The surface covered by this 64-residue minibinder lay mostly along the strands and loops of a TfoX family protein from Pseudomonadota, and it mixed aromatic, aliphatic and basic side chains. All structures and effects on binding below came from modeling and were not tested experimentally.

Target sequence: MDREGLEELFAPFGPVSLRRVFSGHGVYADDLCFALALRGEVFIKTDAETRAEFVAAGSRPFVYSARGREVTVGSYWRLVASAYDDEDELRRWSALGLAAARRAATAKAAKAKKTKAKSAKSQPAKATKRSTRVRPAAGSPAKPRRRR

Starting binder: QEFFPYSKAEAEYYKRFLRSQLREYYRRNPGPEARQQMKEFMDILIDDIDKRVVGPSSSSSSSQ

In silico complex, binder last:
């Protein structure tokens, strides 16, 4: 499906941005990728919160194939066929995808903030400065003179 | 239990394969925005693989 077809497909859900990824397009809303259009199919971002609905609808995960190998990707599941013909279904599945994308972005931001807070918390230990840099430990371990 | 589990050896193989595909994509698509989006896509796939590894010690990646 080309760019115009994808924009038309997702119009009931809302405006989307398309960006090239791989041999297809990533579909974005609110600067978050919530769907992939690959190999003539559309796949919706899926996580543990939404996966049961995709399973119940008979969807299947995206399988990435190249050079004779296959990788099943549990984070993106095929858009169900009814969504291509039913605007309410298209909105529903797209909303599930965007919700999964928002949870992933929130988790990523929380992880980055936690890492930053951990660094700030350990600053007092770094502030002790190396006021004593005495050299040799007892026993001269054989010192290879490293290049610098 | 996840769908489509991987052994540890399979996961390492597939992650190397995906990273090689990312490198090839970069060669064909030098723009920084395209690279960032492809990298984010591949990182999601690699993380998904890690969550699906089964084995006695692989559970350490699922404790979060």
């Amino acid at each position: 499906m080309d760019r115009e077809g994808l924009e038309e497909l997702f119009a009931p859900f809302g405006p989307v941005s398309l960006r090239r990824v791989f041999s297809g397009h990533g579909v974005y809303a609110d600067d978050l990728c919530f769907a992939l259009a690959l190999r003539g199919e559309v796949f919706i971002k899926t996580d543990a919160e939404t996966r049961a609905e995709f399973v119940a609808a008979g969807s299947r995960p995206f399988v990435y194939s190249a050079r004779g190998r296959e990788v099943t990707v549990g984070s993106y599941w095929r858009l169900v066929a009814s969504a291509y013909d039913d605007e309410d279904e298209l909105r529903r599945w797209s909303a599930l995808g965007l919700a999964a994308a928002r949870r992933a972005a929130t988790a990523k931001a929380a992880k980055a903030k936690k890492t930053k807070a951990k660094s700030a918390k350990s600053q007092p230990a770094k502030a002790t400065k190396r006021s004593t840099r005495v050299r040799p430990a007892a026993g001269s371990p054989a010192k290879p003179r490293r290049r610098r | 239990q996840e769908f489509f589990p991987y052994s540890k050896a399979e996961a390492e193989y597939y992650k190397r394969f995906l990273r090689s595909q990312l490198r090839e994509y970069y060669r064909r698509n030098p723009g920084p925005e395209a690279r960032q989006q492809m990298k984010e896509f591949m990182d999601i796939l690699i993380d998904d693989i890690d969550k699906r590894v089964v084995g006695p010690s692989s559970s350490s990646s699922s404790s979060q």

The starting binder, which the model could not place confidently on the target, was the first incumbent, meaning the best design so far. Each mutant was built from the incumbent and compared with it.

## Mutant 1: Y25F

Once Y25F was introduced, the predicted interaction stayed about the same. Removing the hydroxyl left binder Phe25, in the first helix, without a consistent target contact. The starting design remained the incumbent.

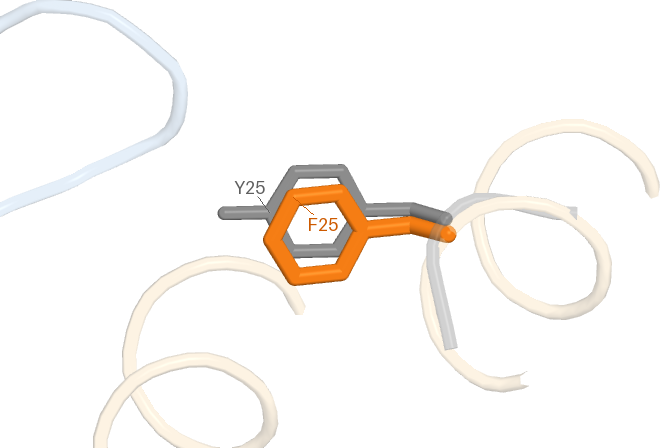
Y25F with the old binder overlaid on the new pose, the old side chain gray and the new one orange; target residues, blue in close-ups, are too distant to appear here. The close-ups each come from a single predicted structure, whose polar contacts are dashed; some don't hold up in repeat predictions, and the text doesn't count them.

## Mutant 2: E2Y, F3L, M38I, F41L

Here E2Y, F3L, M38I and F41L were examined together, and predicted binding was diminished. Two changes lay in the N-terminal loop and two in the second helix. Neither design docked convincingly, so contacts offered no explanation. All four were dropped.

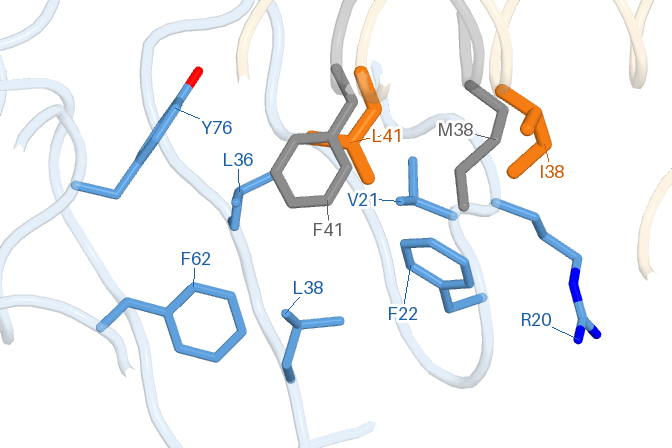
F41L and M38I, with target residues including Val21, Phe22 and Phe62.

## Mutant 3: F17Y

Modeled binding after F17Y was worse than the incumbent's. This added a hydroxyl to a ring in the first helix, but the pose remained uncertain and the cause unclear. The binder kept Phe17.

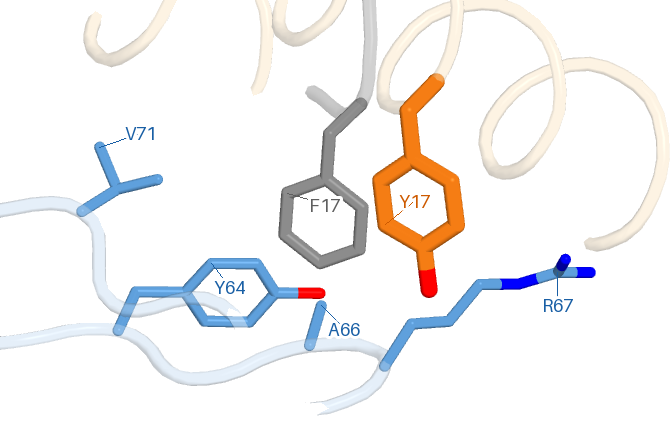
F17Y, with target Tyr64, Ala66, Arg67 and Val71.

## Mutant 4: Q21V

Given Q21V, the model expected improved binding. A defined pose emerged, with binder Val21 in the first helix resting against target Arg67. Arginine has a greasy stem beneath its charged tip, which plausibly suited a compact hydrocarbon better than a flexible, polar glutamine. This became the incumbent.

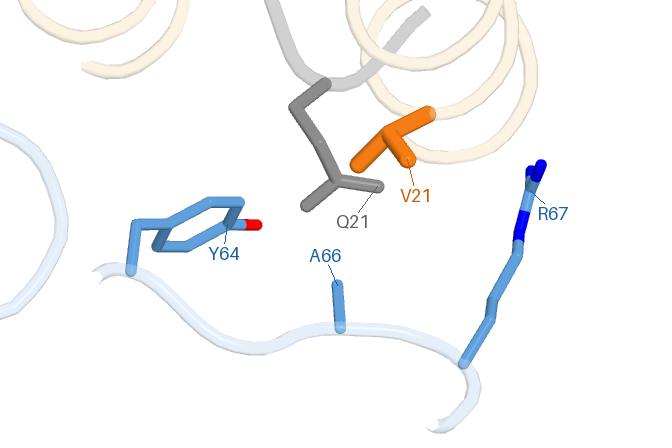
Q21V, with target Tyr64, Ala66 and Arg67.

## Mutant 5: F17Y

F17Y was revisited in this background, and the predicted call was reduced binding. Binder Phe17 had lain against target Ala66, Arg67, Arg69 and Val71. Tyrosine added a hydrogen bond to the Ala66 backbone but gave up the Arg67 packing, and binder Ser20 lost its backbone hydrogen bond to that arginine. The new bond apparently did not repay those losses, and Phe17 stayed.

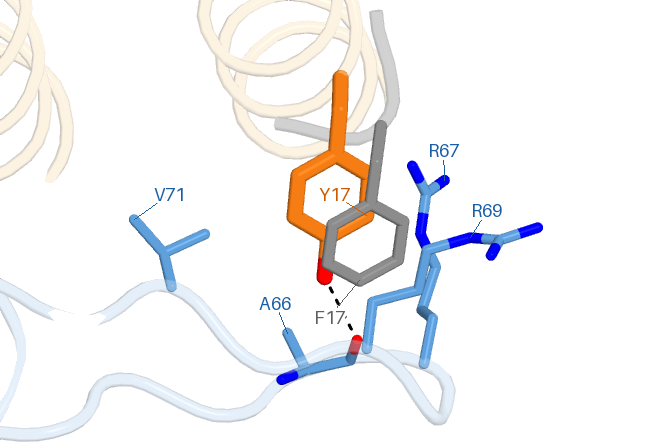
F17Y, with target Ala66, Arg67, Arg69 and Val71.

## Mutant 6: Y14L

When Y14L was applied, computed binding went up. Binder Tyr14 in the first helix had packed against target Val71, whereas leucine only grazed it, so the contacts did not explain the gain. Leucine's stronger helix preference may have helped. The change was carried forward.

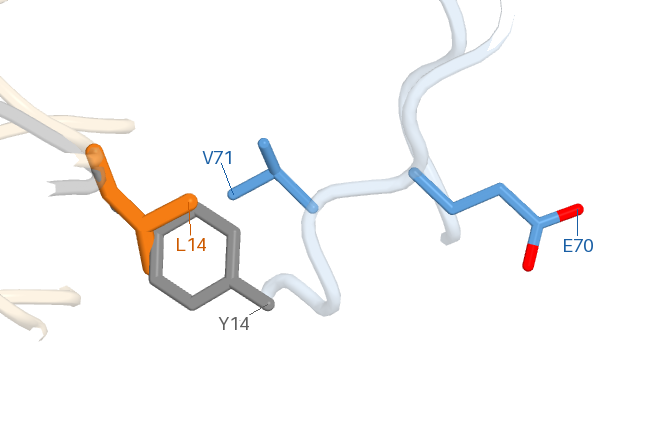
Y14L, with target Glu70 and Val71.

## Mutant 7: Q1L

With Q1L introduced, the modeled interaction was essentially unaltered. The binder's terminal glutamine had no lasting partner, and leucine merely brushed target Arg51, probably too little to matter. The incumbent stood.

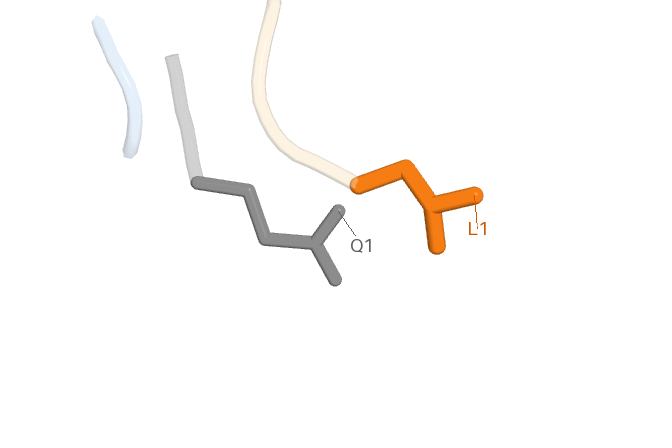
Q1L with the old binder overlaid on the new pose, and no target residue near enough to draw.

## Mutant 8: E40R, L45F

E40R and L45F were examined as a pair in the second helix, and predicted binding was greatly diminished. Binder Glu40 had skimmed target Arg20 and Val21. Arginine packed against target Arg19 and Val21 and hydrogen-bonded to the Arg20 backbone, but brought its positive charge close to that of Arg19. Binder Phe45 kept leucine's contact with target Val73 while trading Tyr64 for Phe62.

The pose shifted. Binder Leu18 gained target Val71, but binder Ser20 lost its backbone bond to target Arg67, and binder Gln37 lost its hold on target Val21 and Phe22. Repulsion and added bulk were both plausible causes, and neither change was kept.

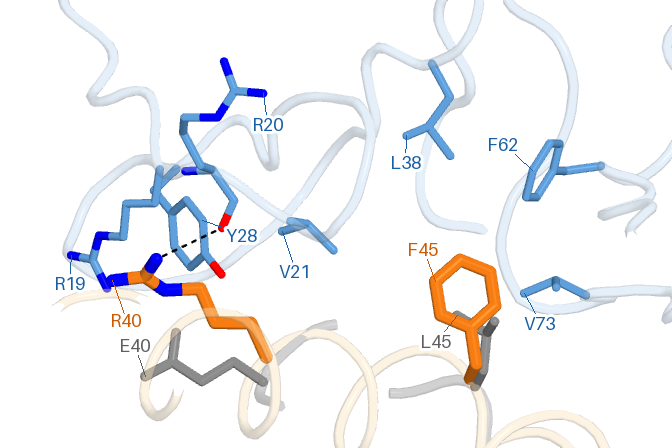
L45F and E40R with the old binder overlaid on the new pose, and target residues including Arg19, Val21, Phe62 and Val73.

## Mutant 9: L18R

Predicted binding after L18R was far worse than the incumbent's. Binder Leu18 in the first helix had rested on target Tyr64, and with arginine there the model lost any reliable placement. A long, charged side chain probably fitted this hydrophobic contact poorly. Leucine was retained.

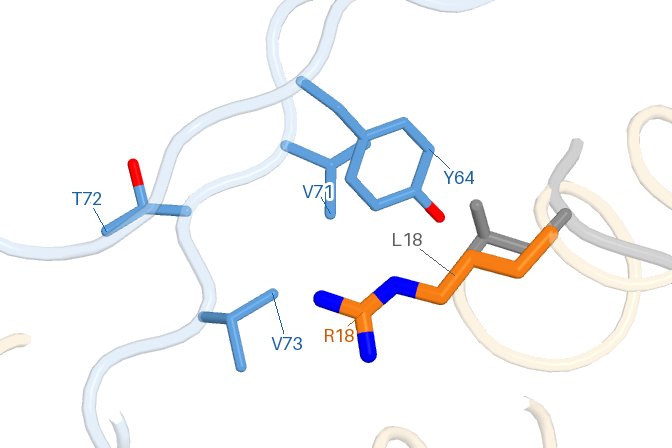
L18R, with target Tyr64, Val71, Thr72 and Val73.

## Mutant 10: V21I, I49K

Given V21I and I49K, the model expected much weaker binding. Binder Val21 had sat against target Ala66 and Arg67, while binder Ile49 in the second helix lightly touched target Val71. The mutant had no dependable pose. Crowding at position 21 or the new charge at 49 could have been responsible, and both were discarded.

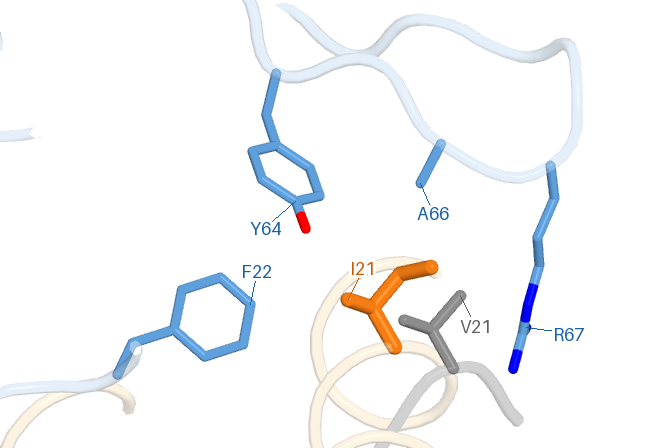
V21I, with target Phe22, Tyr64, Ala66 and Arg67.

## Mutant 11: F4P, E40L, K51E, S62A

Next came F4P, E40L, K51E and S62A, and the predicted call was enhanced binding. In the second helix, binder Leu40 packed against target Arg19 and Val21, where glutamate had made only glancing contacts. Binder Lys51 had faced a like charge in target Lys45, and glutamate turned that into a salt bridge. Binder Asp47 also paired with target Lys108, although binder Asp48 lost its packing on target Gly74.

In the binder's loops, Pro4 gave up phenylalanine's contact with target Thr72, which binder Phe3 picked up, and position 62 had no consistent partner either way. Better packing and charge matching were reasonable explanations, though no change was tested alone. All four entered the incumbent.

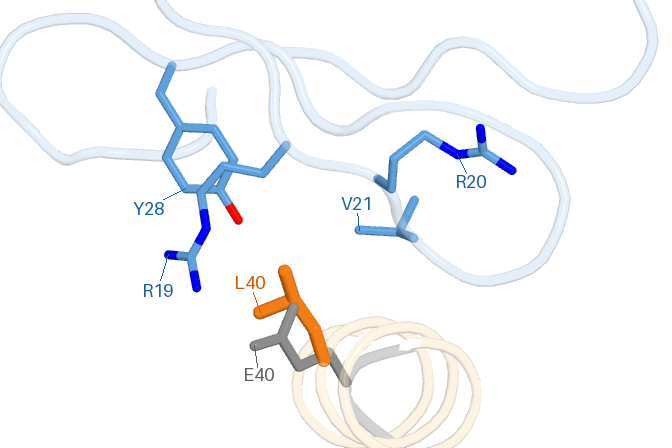
E40L, with target Arg19, Arg20, Val21 and Tyr28.

## Mutant 12: E2V, Y13E

When E2V and Y13E were applied, predicted binding rose. Binder Glu2 had been unengaged, whereas valine lay against target Val55 and Trp77. In the first helix, binder Glu13 replaced tyrosine's packing and hydrogen bond to target Arg69 with a salt bridge. Binder Leu14 settled onto target Val71, while binder Glu24 lost its salt bridge to target Arg67. The hydrophobic anchor, the new charge pair or both may have helped, and both were kept.

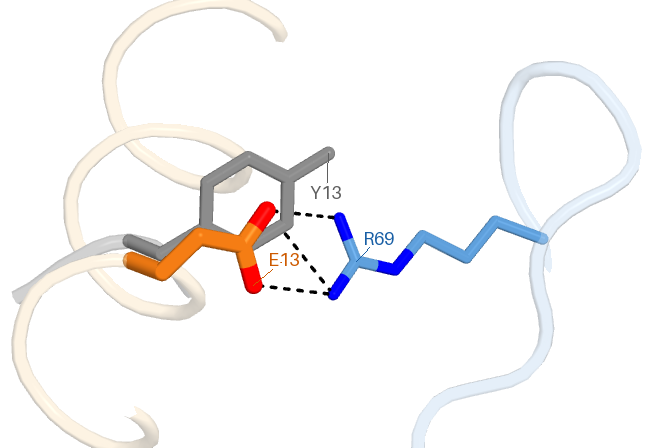
Y13E, with target Arg69.

## Mutant 13: L18I, Q36I, L40I, I44K

Once L18I, Q36I, L40I and I44K were introduced, the modeled interaction weakened sharply, and the pose became uncertain. Binder Leu18 had contacted target Tyr64, binder Leu40 target Arg19 and Val21, and binder Ile44 target Leu36 and Tyr76; binder Gln36 had no regular partner. Lysine on a hydrophobic patch was one suspect, but three new beta-branched residues could also have strained the helices. The incumbent was unchanged.

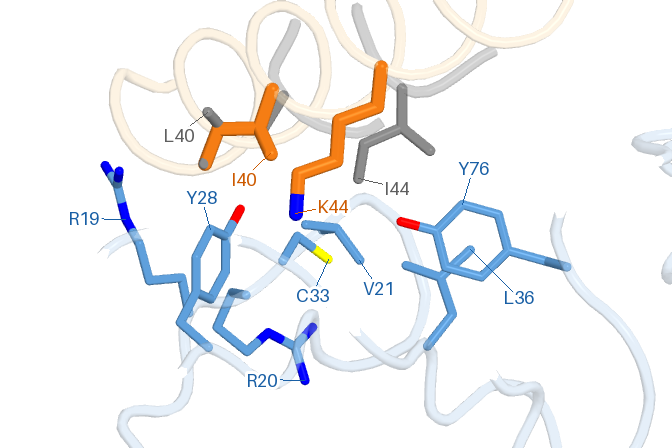
L40I and I44K overlaid on the earlier design's pose, with target residues including Arg19, Val21, Leu36 and Tyr76.

## Mutant 14: L45F

Here L45F was examined alone, and it diminished predicted binding. Phenylalanine touched target Tyr64 and Val73 just as leucine had, and binder Glu24 regained its salt bridge to target Arg67. However, binder Phe41 lost target Phe62, and binder Gln37 lost both its packing on target Val21 and its backbone hydrogen bond with target Phe22. Those Gln37 contacts had also vanished in mutant 8, suggesting that the larger ring disturbed the seating of the second helix. Leu45 stayed.

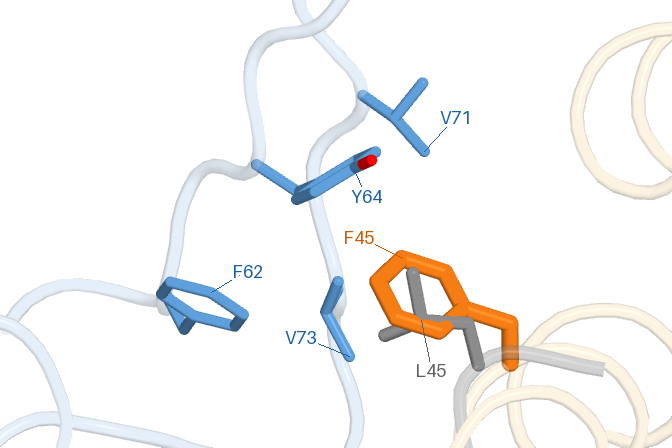
L45F, with target Phe62, Tyr64, Val71 and Val73.

## Mutant 15: F3V

Computed binding after F3V was better than the incumbent's. Binder Phe3 had spanned target Pro61, Thr72 and Trp77, while valine kept Trp77 and lay against Gly74. The smaller side chain may have let the N-terminal loop fit more comfortably, though the contacts alone did not settle this. It became the incumbent.

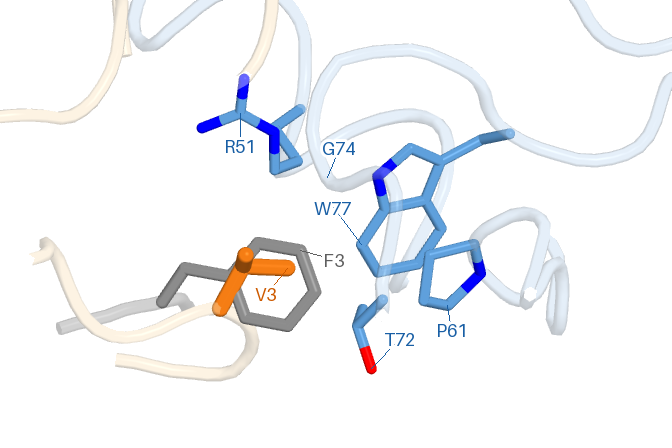
F3V, with target Arg51, Pro61, Thr72, Gly74 and Trp77.

## Mutant 16: F17V

Given F17V, the model expected diminished binding. Binder Phe17 had covered target Ala66, Arg67 and Arg69, but valine only just reached Arg69. Together with the tyrosine results, this suggested that the site suited a large ring without a polar tip. Phe17 was retained.

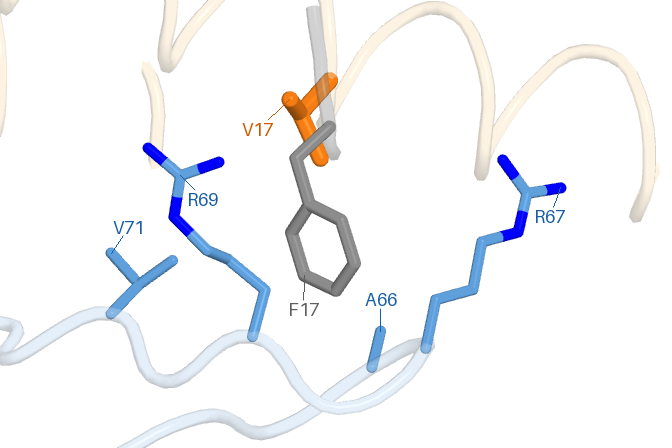
F17V, with target Ala66, Arg67, Arg69 and Val71.

## What the target wanted

The best design was mutant 15, carrying E2V, F3V, F4P, Y13E, Y14L, Q21V, E40L, K51E and S62A. It had a confidently modeled interface and far better predicted binding than the start.

Final binder: QVVPPYSKAEAEELKRFLRSVLREYYRRNPGPEARQQMKLFMDILIDDIDERVVGPSSSSSASQ

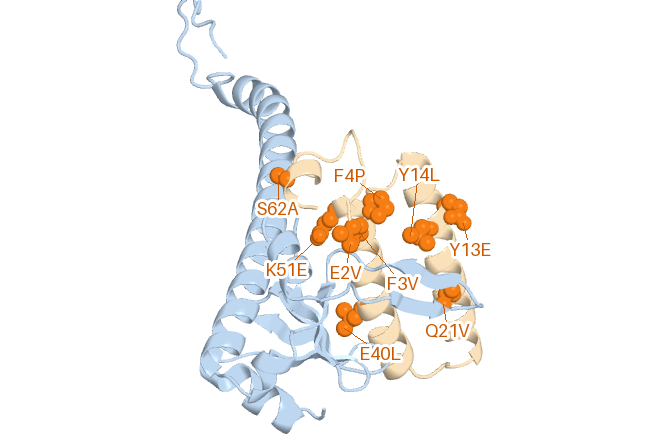
The final complex, with the target pale blue, the binder pale orange and side chains that differ from the start as orange spheres.

The predictions favored hydrophobic side chains of well-matched size. In the binder's first helix, that meant Phe17 and Val21 against target Ala66 and Arg67, Leu18 on target Tyr64, and Leu14 on target Val71. In the second, binder Leu40 met target Val21, binder Ile44 covered target Leu36 and Tyr76, and binder Leu45 sat on target Tyr64 and Val73. Binder Phe41, never changed alone, spanned target Val21, Phe22, Phe62 and Tyr64. Small binder valines at positions 2 and 3 met target Trp77.

The favored designs also set acids against the target's bases, binder Glu13 with Arg69 and binder Glu51 with Lys45, although both arrived alongside other changes. They preserved hydrogen bonds from binder Ser20 to target Arg67, binder Gln37 to the target Phe22 backbone, and binder Asp48 and Arg52 to the target's Thr72–Ser75 stretch.

The predictions argued against tyrosine or valine at binder position 17, arginine at 18 and phenylalanine at 45. Positive charges at 40, 44 and 49 appeared only in combinations with much poorer predicted binding, which made them suspect without isolating their effects.